The target is a Ryanodine receptor Ryr domain-containing protein from a Desulfobacterales bacterium, possibly one domain of the full protein. The binder is a nanobody, a single antibody domain that reaches its target mainly through three loops, CDR1, CDR2 and CDR3. Every structure and every statement about binding below comes from computer prediction, not from measurement.

Target sequence: MEISEHKIELLASKVHDAWWDEKFQQGFHAPLSCPAGEGTKFEKRCDQCHTDMYPYNELPDNIKEYDRTTVRAVLNALFS

Starting binder sequence: EVQLVESGGGLVQAGGSLRLSCVASGITVETALLAWYRQPPGNERDWVATIYRKNIRYADSVKGRFTVSRDNAKNTLYLQMNSLEPEDTATYYCWDVSRKIWGQGTLVTVSS

The predicted pose of the binder on its target:
Amino acid sequence: MEISEHKIELLASKVHDAWWDEKFQQGFHAPLSCPAGEGTKFEKRCDQCHTDMYPYNELPDNIKEYDRTTVRAVLNALFS
Amino acid sequence: EVQLVESGGGLVQAGGSLRLSCVASGITVETALLAWYRQPPGNERDWVATIYRKNIRYADSVKGRFTVSRDNAKNTLYLQMNSLEPEDTATYYCWDVSRKIWGQGTLVTVSS
Repeated sequence: MEISEHKIELLASKVHDAWWDEKFQQGFHAPLSCPAGEGTKFEKRCDQCHTDMYPYNELPDNIKEYDRTTVRAVLNALFS
Repeated sequence: EVQLVESGGGLVQAGGSLRLSCVASGITVETALLAWYRQPPGNERDWVATIYRKNIRYADSVKGRFTVSRDNAKNTLYLQMNSLEPEDTATYYCWDVSRKIWGQGTLVTVSS
């Protein structure tokens, strides 16, 4: 079964949100909302900054591709 | 074009309450990574709270007194401020974290 790119994007975004929630529970945050002060989007300001803690749609494409690749591997294992 | 417009600031006595609004356009508050910041007169901007989906975190200085919420139908983020102290005097800003967009700010003055 061929899975559309729209479905791949949707599933990848859900995987990322679940990961985001887990990192949040561990005390992590996006650098641009760091309590220690202003930073850049992709530069850690402290030990609890994580550069990927933004909404999926706002991530660099190379970071999204990790999630897409994971989704494709899981789907292939389920339907192969 | 993304815009964030804060309102609801004003003068309030210590111990009082105030609710700030941040009306968004060009983004959806339900799915955005948003934050409240404040800048006391003559000082740097301080983090107040962050919200993303069901997750909210507060600065220690405001925990138990401030509450963040959303009205998705009005595309609006709120900051309910209770038990206000003179140290809460500041210009309050909403912030779209991932897009790096600030609102214009709304001034809150807490008198003793």

Residues are counted sequentially along each chain, so the binder's numbers do not follow the usual antibody schemes. In the starting model, the nanobody sat across a target helix carrying Asp17, Trp20, Asp21 and Phe24, and across nearby loops containing Leu32, Ser33, Lys41, Tyr54 and Pro55. CDR2 covered the helix: the binder's Tyr52 hydrogen-bonded to the target's Asp17, Arg53 paired its charge with Asp17 and Asp21, and Asn55 lay against Trp20 and Phe24. CDR3 covered the loops, with Val97 against Leu32, Ser33 and Tyr54, and Arg99 forming a salt bridge with Glu58. From CDR1, Leu33 rested on Tyr54 and Pro55.

Each design below altered the working design, meaning the best binder so far by predicted affinity. Before reading each outcome, try to guess it from the chemistry.

## Design 1: L34M, K54P, N55Y, V97T

Two of these mutations fell in CDR2, one in CDR1 and one in CDR3. Leu34 had no steady contact with the target, and Lys54 only grazed Asp21. Asn55 lay against Trp20 and Phe24 and hydrogen-bonded to Asp21, while Val97 sat on Leu32, Ser33 and Tyr54.

Predicted affinity increased, and this binder became the working design. The pose shifted: Tyr55 now covered the target's Asp17, Ala18 and Asp21, while the binder's Leu33 and Thr50 both reached Trp20. Thr97 touched its loop only lightly. The larger aromatic ring at position 55 may have helped by covering more of the helix, but four mutations arrived together and none can be credited alone.

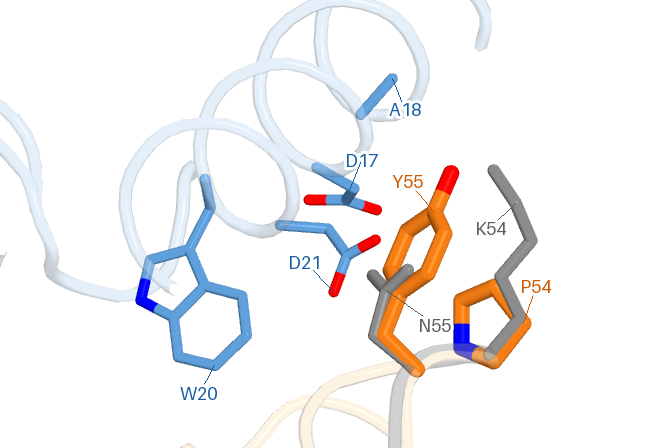
N55Y and K54P near the target's Asp17, Ala18, Trp20 and Asp21, with the old side chains in gray, the new ones in orange, the target's residues in blue, and the old binder laid onto the new pose. Each close-up shows one of several predicted models, with close polar atoms joined by dashes; only those that persist from model to model count as bonds in the text.

## Design 2: L33N, T50N

In the working design, Leu33 in CDR1 lay against the target's Trp20 and Pro55, and Thr50 in CDR2 against Trp20 and Phe24. Both mutations introduced asparagine beside this greasy patch.

Predicted affinity decreased sharply, so the working design was kept. The model could no longer place the binder with confidence, which leaves no new contacts to read. A likely reason is that asparagine's polar side chain is a poor partner for the target's aromatic rings.

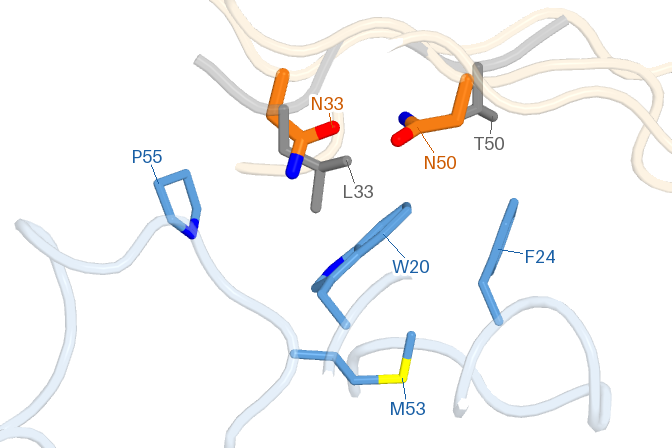
L33N and T50N near the target's Trp20, Phe24, Met53 and Pro55.

## Design 3: L33I, Y52I, R53P, R57P

Leu33 covered Trp20 and Pro55. The other three positions lie in CDR2. Tyr52 hydrogen-bonded to Asp17 and to the backbone of Tyr56, and also lay against Asp17, Trp20 and Pro55. Arg53 formed a salt bridge with Asp17, though it sat near the like-charged Lys14. Arg57 paired with Asp21 and touched Phe24 and Gln25.

The working design remained in place, because predicted affinity fell steeply. No trustworthy pose emerged. The mutations removed two positive charges that had faced acidic target residues, a plausible contribution to the loss, though the four changes cannot be separated.

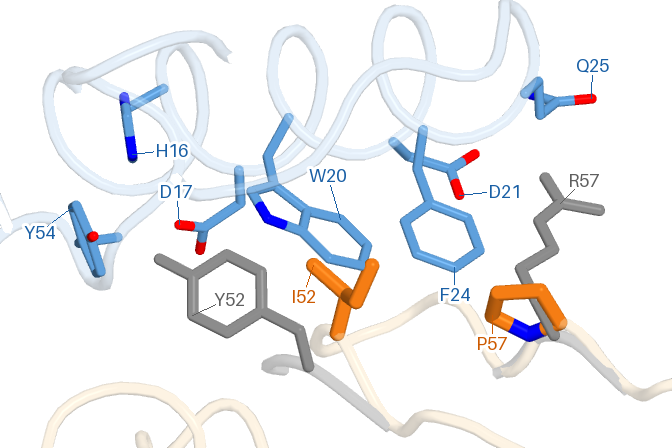
Y52I and R57P near the target's His16, Asp17, Trp20, Asp21, Phe24, Gln25 and Tyr54, with the variant laid onto the earlier design's pose.

## Design 4: R57G, T97W

Arg57 held its salt bridge with the target's Asp21 and its contacts with Phe24 and Gln25. Thr97, in CDR3, lightly touched Ala30, Leu32, Ser33 and Tyr54. One mutation removed a whole side chain; the other put a large ring where a small residue had been.

There was a large decrease in predicted affinity, and the working design did not change. The binder's placement became uncertain. Glycine cannot replace arginine's charge opposite Asp21, which may be part of the explanation; the effect of T97W cannot be told apart from it.

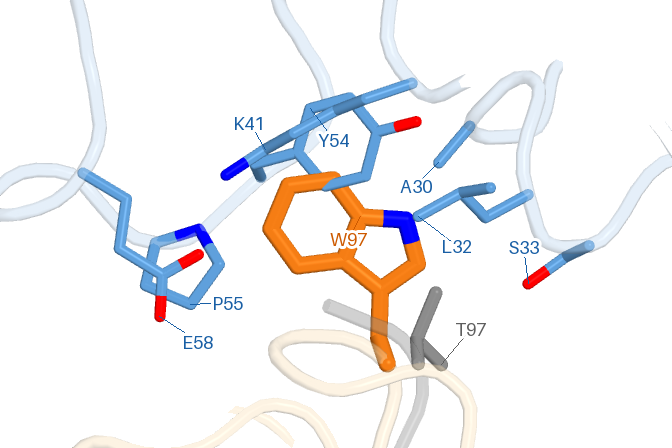
T97W near the target's Ala30, Leu32, Ser33, Lys41, Tyr54, Pro55 and Glu58, with the variant laid onto the earlier design's pose.

## Design 5: R99N, K100G

These neighbors sit in CDR3. Arg99 formed a salt bridge with the target's Glu58. Lys100 formed another with Glu38 and also lay against Leu32. On paper, the pair gave up two charge pairings.

Predicted affinity increased nonetheless, and this binder became the new working design. Asn99 and Gly100 each made only slight contact with Leu32. Elsewhere in CDR3, however, Trp95 gained a hydrogen bond to Ser33, and the backbone of Ser98 gained one to Lys41. Perhaps the smaller side chains let the loop settle into these contacts, but the contacts alone do not explain the gain.

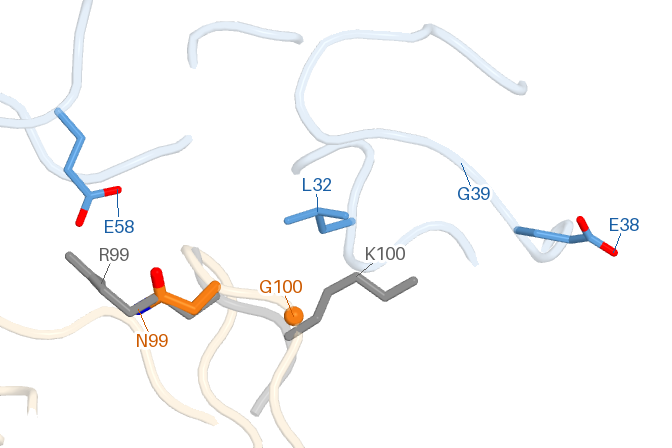
K100G and R99N near the target's Leu32, Glu38, Gly39 and Glu58.

## Design 6: T31S, L33M, T97I, G100L

Thr31, in CDR1, only brushed the target's Pro55, while Leu33 covered Trp20 and Pro55. In CDR3, Thr97 now lay against Tyr54, and Gly100 made slight contact with Leu32. Three of the four mutations kept or added greasy character.

Predicted affinity dropped sharply, and the working design carried on unchanged. The model gave no dependable placement. G100L put bulk back at a position that had just become glycine, which may have disturbed CDR3, but any of the four could have contributed.

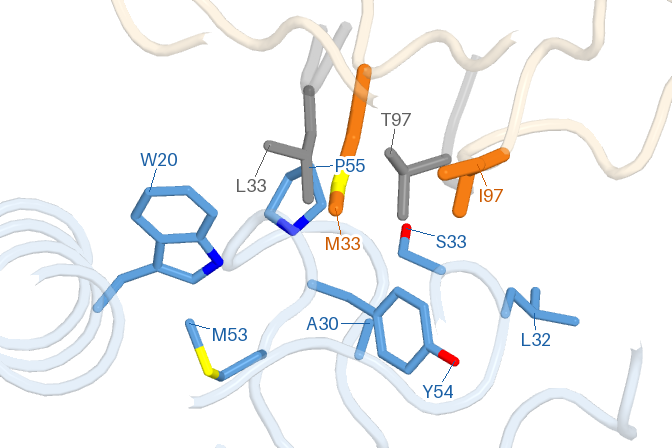
L33M and T97I near the target's Trp20, Ala30, Leu32, Ser33, Met53, Tyr54 and Pro55.

## Design 7: T50W, Y55F, W95M, S98W

Thr50 lay against Trp20 and Phe24, and Tyr55 against Asp17, Ala18 and Asp21. Trp95 covered the target's Leu32 and hydrogen-bonded to Ser33. Ser98 used its backbone to hydrogen-bond to Lys41 and its side chain to reach Glu58. Y55F was the mildest mutation, removing only a hydroxyl group.

The outcome was a steep decrease in predicted affinity, so the earlier binder stayed the working design. Its variant had no reliable pose. Two small residues had become tryptophan, and crowding is a reasonable suspicion, though not one this combination can test.

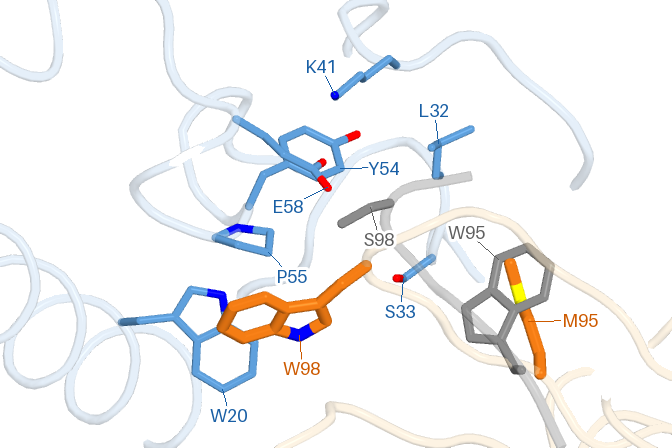
S98W and W95M near the target's Trp20, Leu32, Ser33, Lys41, Tyr54, Pro55 and Glu58.

## Design 8: Y52K, Y55D

Both tyrosines sit in CDR2 over the target helix. Tyr52 hydrogen-bonded to Asp17 and to the backbone of Tyr56, and lay against Trp20 and Pro55. Tyr55 covered Asp17, Ala18 and Asp21. Of the two mutations, one introduced a positive charge and the other a negative one.

Predicted affinity decreased by a large margin, and the working design stood. The modelled placement was lost. An aspartate at position 55 would face the target's own Asp17 and Asp21, so repulsion between like charges is a likely factor.

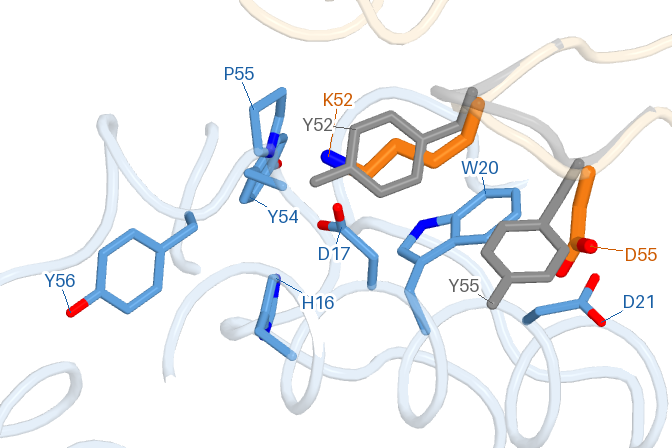
Y52K and Y55D near the target's His16, Asp17, Trp20, Asp21, Tyr54, Pro55 and Tyr56, with the variant laid onto the earlier design's pose.

## Design 9: Y52G, R57M, T97I, S98K

Tyr52 and Arg57 anchored CDR2 to the helix, Arg57 through its salt bridge with Asp21. In CDR3, Thr97 lay against Tyr54, and Ser98 hydrogen-bonded to Lys41 and Glu58.

The working design kept its place after a sharp decrease in predicted affinity. This time the binder was modelled in a different pose. Met57 lay against the target's Arg72, Ala73 and Asn76, Ile97 reached Glu65 and Tyr66, and Gly52 had no steady contact. Losing tyrosine's ring and arginine's charge together may have weakened the hold on the original helix.

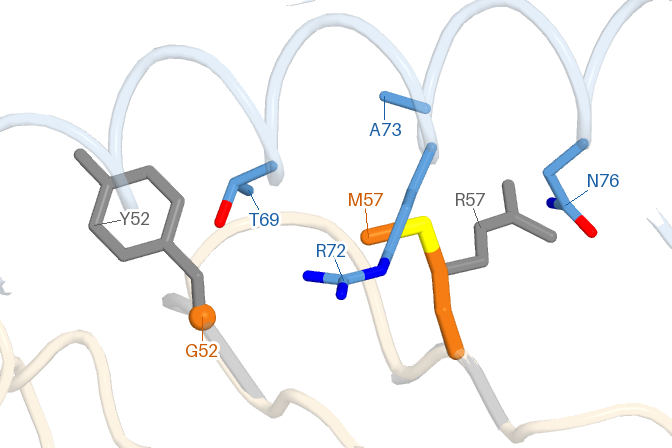
R57M and Y52G near the target's Thr69, Arg72, Ala73 and Asn76, with the old binder laid onto the new pose.

## Design 10: Y55N, T97I

Tyr55 covered Asp17, Ala18 and Asp21 on the target helix, and Thr97 lay against Tyr54. The first mutation restored the starting binder's residue at position 55.

Predicted affinity decreased, this time plainly rather than drastically, and the working design was retained. Asn55 hydrogen-bonded to the backbone of Asp17 and touched Trp20 and Asp21, while Ile97 moved onto Ser33. The binder's Arg53 gained a hydrogen bond to Ser13, but Trp95 lost its bond to Ser33. Asparagine offers less surface than tyrosine, which may account for some of the drop.

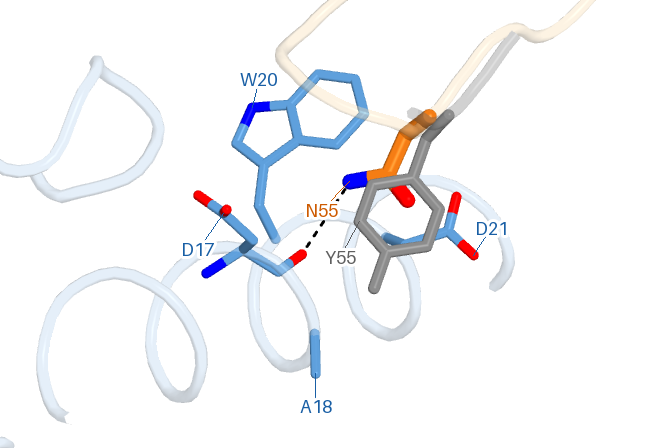
Y55N near the target's Asp17, Ala18, Trp20 and Asp21.

## Design 11: T50I, Y52L, R53Y, N99S

Three mutations clustered in CDR2. Thr50 touched Trp20 and Phe24, Tyr52 held Asp17, Trp20, Pro55 and the backbone of Tyr56, and Arg53 formed its salt bridge with Asp17. In CDR3, Asn99 barely met Leu32.

Once more predicted affinity fell sharply, leaving the working design as it was. No confident placement was found. Leucine cannot form the hydrogen bonds that Tyr52's side chain made, and this may have mattered, but the group cannot be untangled.

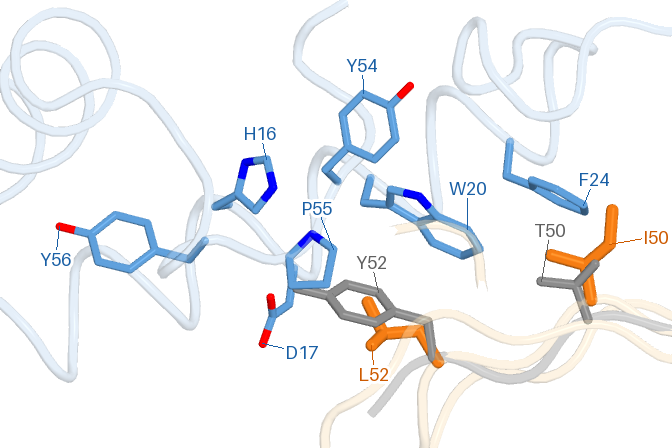
Y52L and T50I near the target's His16, Asp17, Trp20, Phe24, Tyr54, Pro55 and Tyr56, with the variant laid onto the earlier design's pose.

## Design 12: T31Y, S98L

Thr31 only grazed the target's Pro55. Ser98 hydrogen-bonded to Lys41 through its backbone and to Glu58 through its side chain.

A plain decrease in predicted affinity followed, and the working design was not replaced. Tyr31 still did little more than graze Pro55. Leu98 lay against Lys41, Tyr54 and Glu58, but both hydrogen bonds at that position were gone, as was the one from Trp95 to Ser33. Leucine's side chain cannot hydrogen-bond to Glu58, a likely part of the cost.

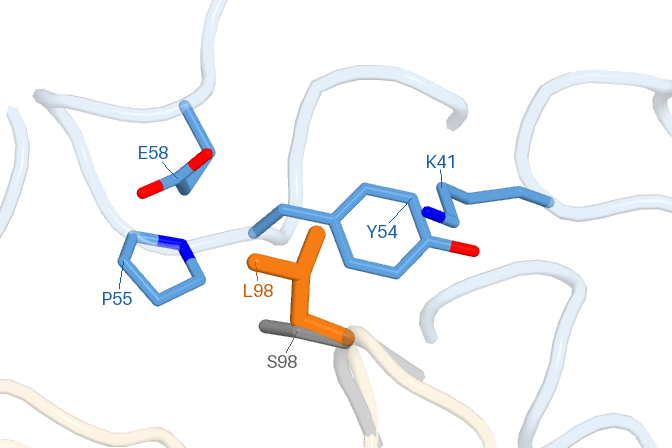
S98L near the target's Lys41, Tyr54, Pro55 and Glu58.

## Design 13: T97I, S98D

These adjacent CDR3 residues faced the target's loops and the start of its next helix. Thr97 lay against Tyr54; Ser98 hydrogen-bonded to Lys41 and Glu58.

Predicted affinity decreased sharply, so the working design went forward unaltered. The binder could not be placed with confidence. Aspartate at position 98 would bring a negative charge toward Glu58, and repulsion is the simplest inference.

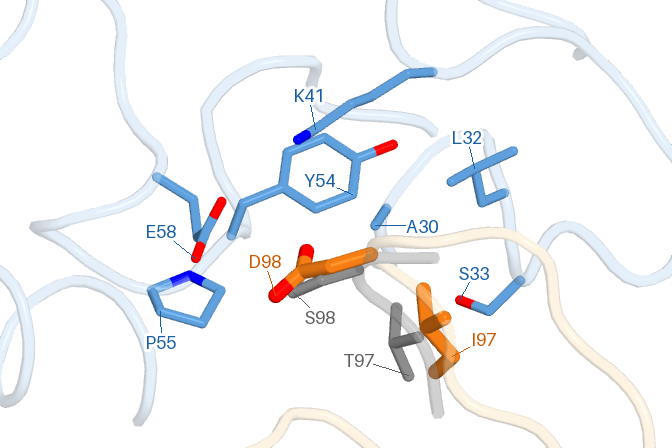
S98D and T97I near the target's Ala30, Leu32, Ser33, Lys41, Tyr54, Pro55 and Glu58.

## Design 14: Y52S, S98W

Tyr52 combined hydrogen bonds to Asp17 and the backbone of Tyr56 with broad contact on Trp20 and Pro55. Ser98 made its two hydrogen bonds to Lys41 and Glu58. The mutations shrank one side chain and greatly enlarged the other.

The result was a large fall in predicted affinity, and the working design held. The pose was again unreliable. Serine keeps a hydroxyl but lacks tyrosine's ring, so lost aromatic contact may be involved.

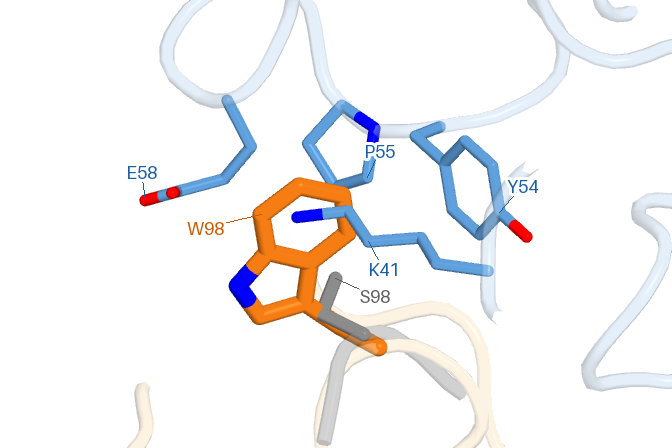
S98W near the target's Lys41, Tyr54, Pro55 and Glu58.

## Design 15: L33W, Y52W

Leu33 and Tyr52 both lay against the target's Trp20 and Pro55, one from CDR1 and the other from CDR2. Here both became tryptophan, adding aromatic surface at a site already rich in it.

Predicted affinity decreased sharply, and the working design was kept. The model offered no firm placement. Two bulky rings aimed at the same small patch may simply have been too much to fit.

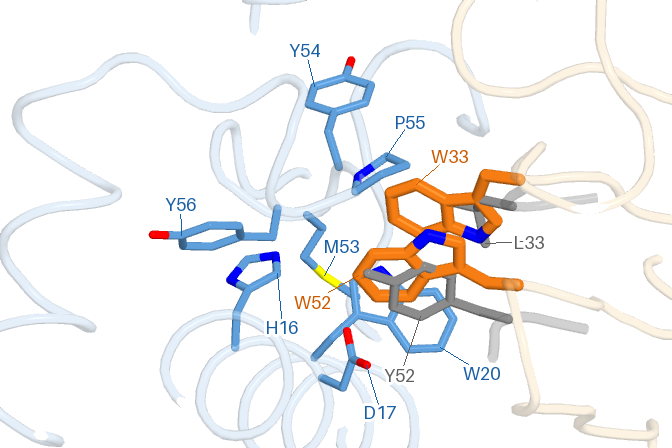
Y52W and L33W near the target's His16, Asp17, Trp20, Met53, Tyr54, Pro55 and Tyr56.

## Design 16: L33F, R57F, T97W, G100R

Leu33 covered Trp20 and Pro55, Arg57 paired with Asp21, Thr97 lay against Tyr54, and Gly100 lightly touched Leu32. The mutations added three aromatic rings and moved a positive charge from CDR2 to CDR3.

The working design survived another steep decrease in predicted affinity. No dependable pose remained. Phenylalanine cannot pair with the charge on Asp21, a plausible factor among several.

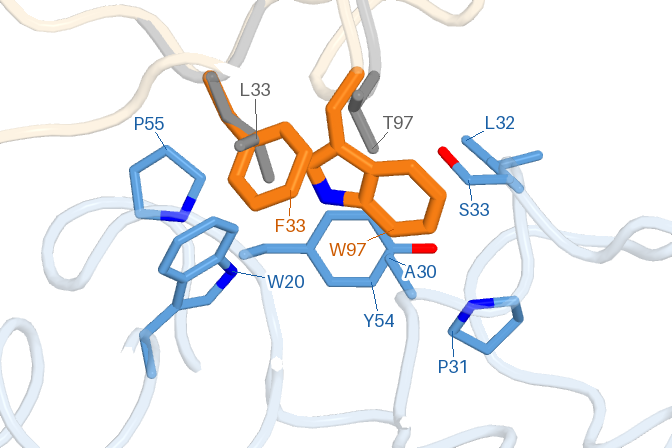
T97W and L33F near the target's Trp20, Ala30, Pro31, Leu32, Ser33, Tyr54 and Pro55, with the variant laid onto the earlier design's pose.

## Design 17: N99M, G100Y

Asn99 and Gly100, neighbors in CDR3, each touched the target's Leu32 only slightly. The mutations made both side chains larger.

Predicted affinity decreased sharply, and the working design was unchanged. Met99 had no steady contact, and Tyr100 only skimmed Glu38. Ser98 lost its hydrogen bonds to Lys41 and Glu58, while Thr97 gained one to Glu58. The added bulk may have displaced the loop from its earlier contacts.

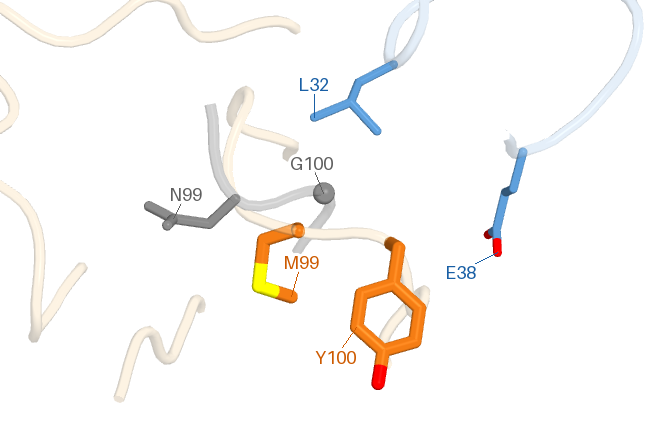
G100Y and N99M near the target's Leu32 and Glu38.

## The final binder

The best binder overall was Design 5, which carried L34M, K54P, N55Y, V97T, R99N and K100G. Its predicted affinity was far higher than that of the starting design, and its modelled interface was confident.

Final binder sequence: EVQLVESGGGLVQAGGSLRLSCVASGITVETALMAWYRQPPGNERDWVATIYRPYIRYADSVKGRFTVSRDNAKNTLYLQMNSLEPEDTATYYCWDTSNGIWGQGTLVTVSS

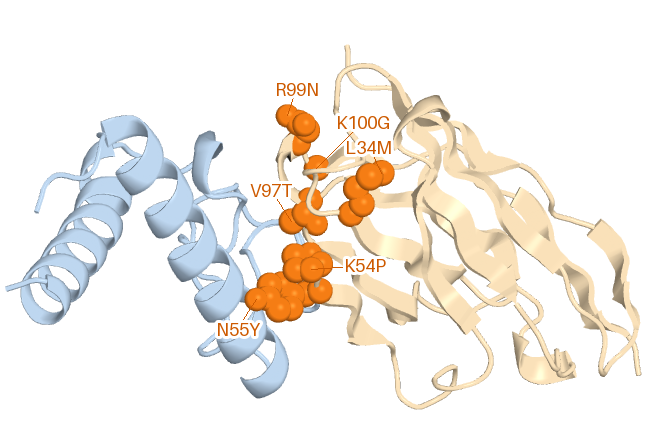
The whole final complex, with the target in pale blue, the binder in pale orange, and the side chains that differ from the start as orange spheres.

## What this target wants from a binder

Every design combined mutations, so these lessons describe what the predictions favored, not the proven effect of any single residue.

CDR2 carried much of the interface. The predictions favored tyrosine at position 52, where its ring met the target's Trp20 and Pro55 and its side chain hydrogen-bonded to Asp17; all six replacements appeared in sharply weaker designs. Tyrosine also served well at 55, over Asp17, Ala18 and Asp21. Arginine suited 53 and 57, facing the acidic Asp17 and Asp21, and no design that lost either charge did well. Threonine at 50 fitted beside Trp20 and Phe24.

In CDR1, leucine at 33 was favored against Trp20 and Pro55; polar, differently shaped and larger substitutes all came in losing combinations. In CDR3, Trp95 met Leu32 and Ser33, a small threonine at 97 met Tyr54, and serine at 98 hydrogen-bonded to Lys41 and Glu58. Asparagine at 99 and glycine at 100 did best as a pair, despite touching little themselves.

The predictions advise against negative charge near Asp17, Asp21 or Glu58, against giving up the arginines, and against adding bulk to the tip of CDR3. The last two cautions, like the rest, would be sharper if each mutation were tried alone.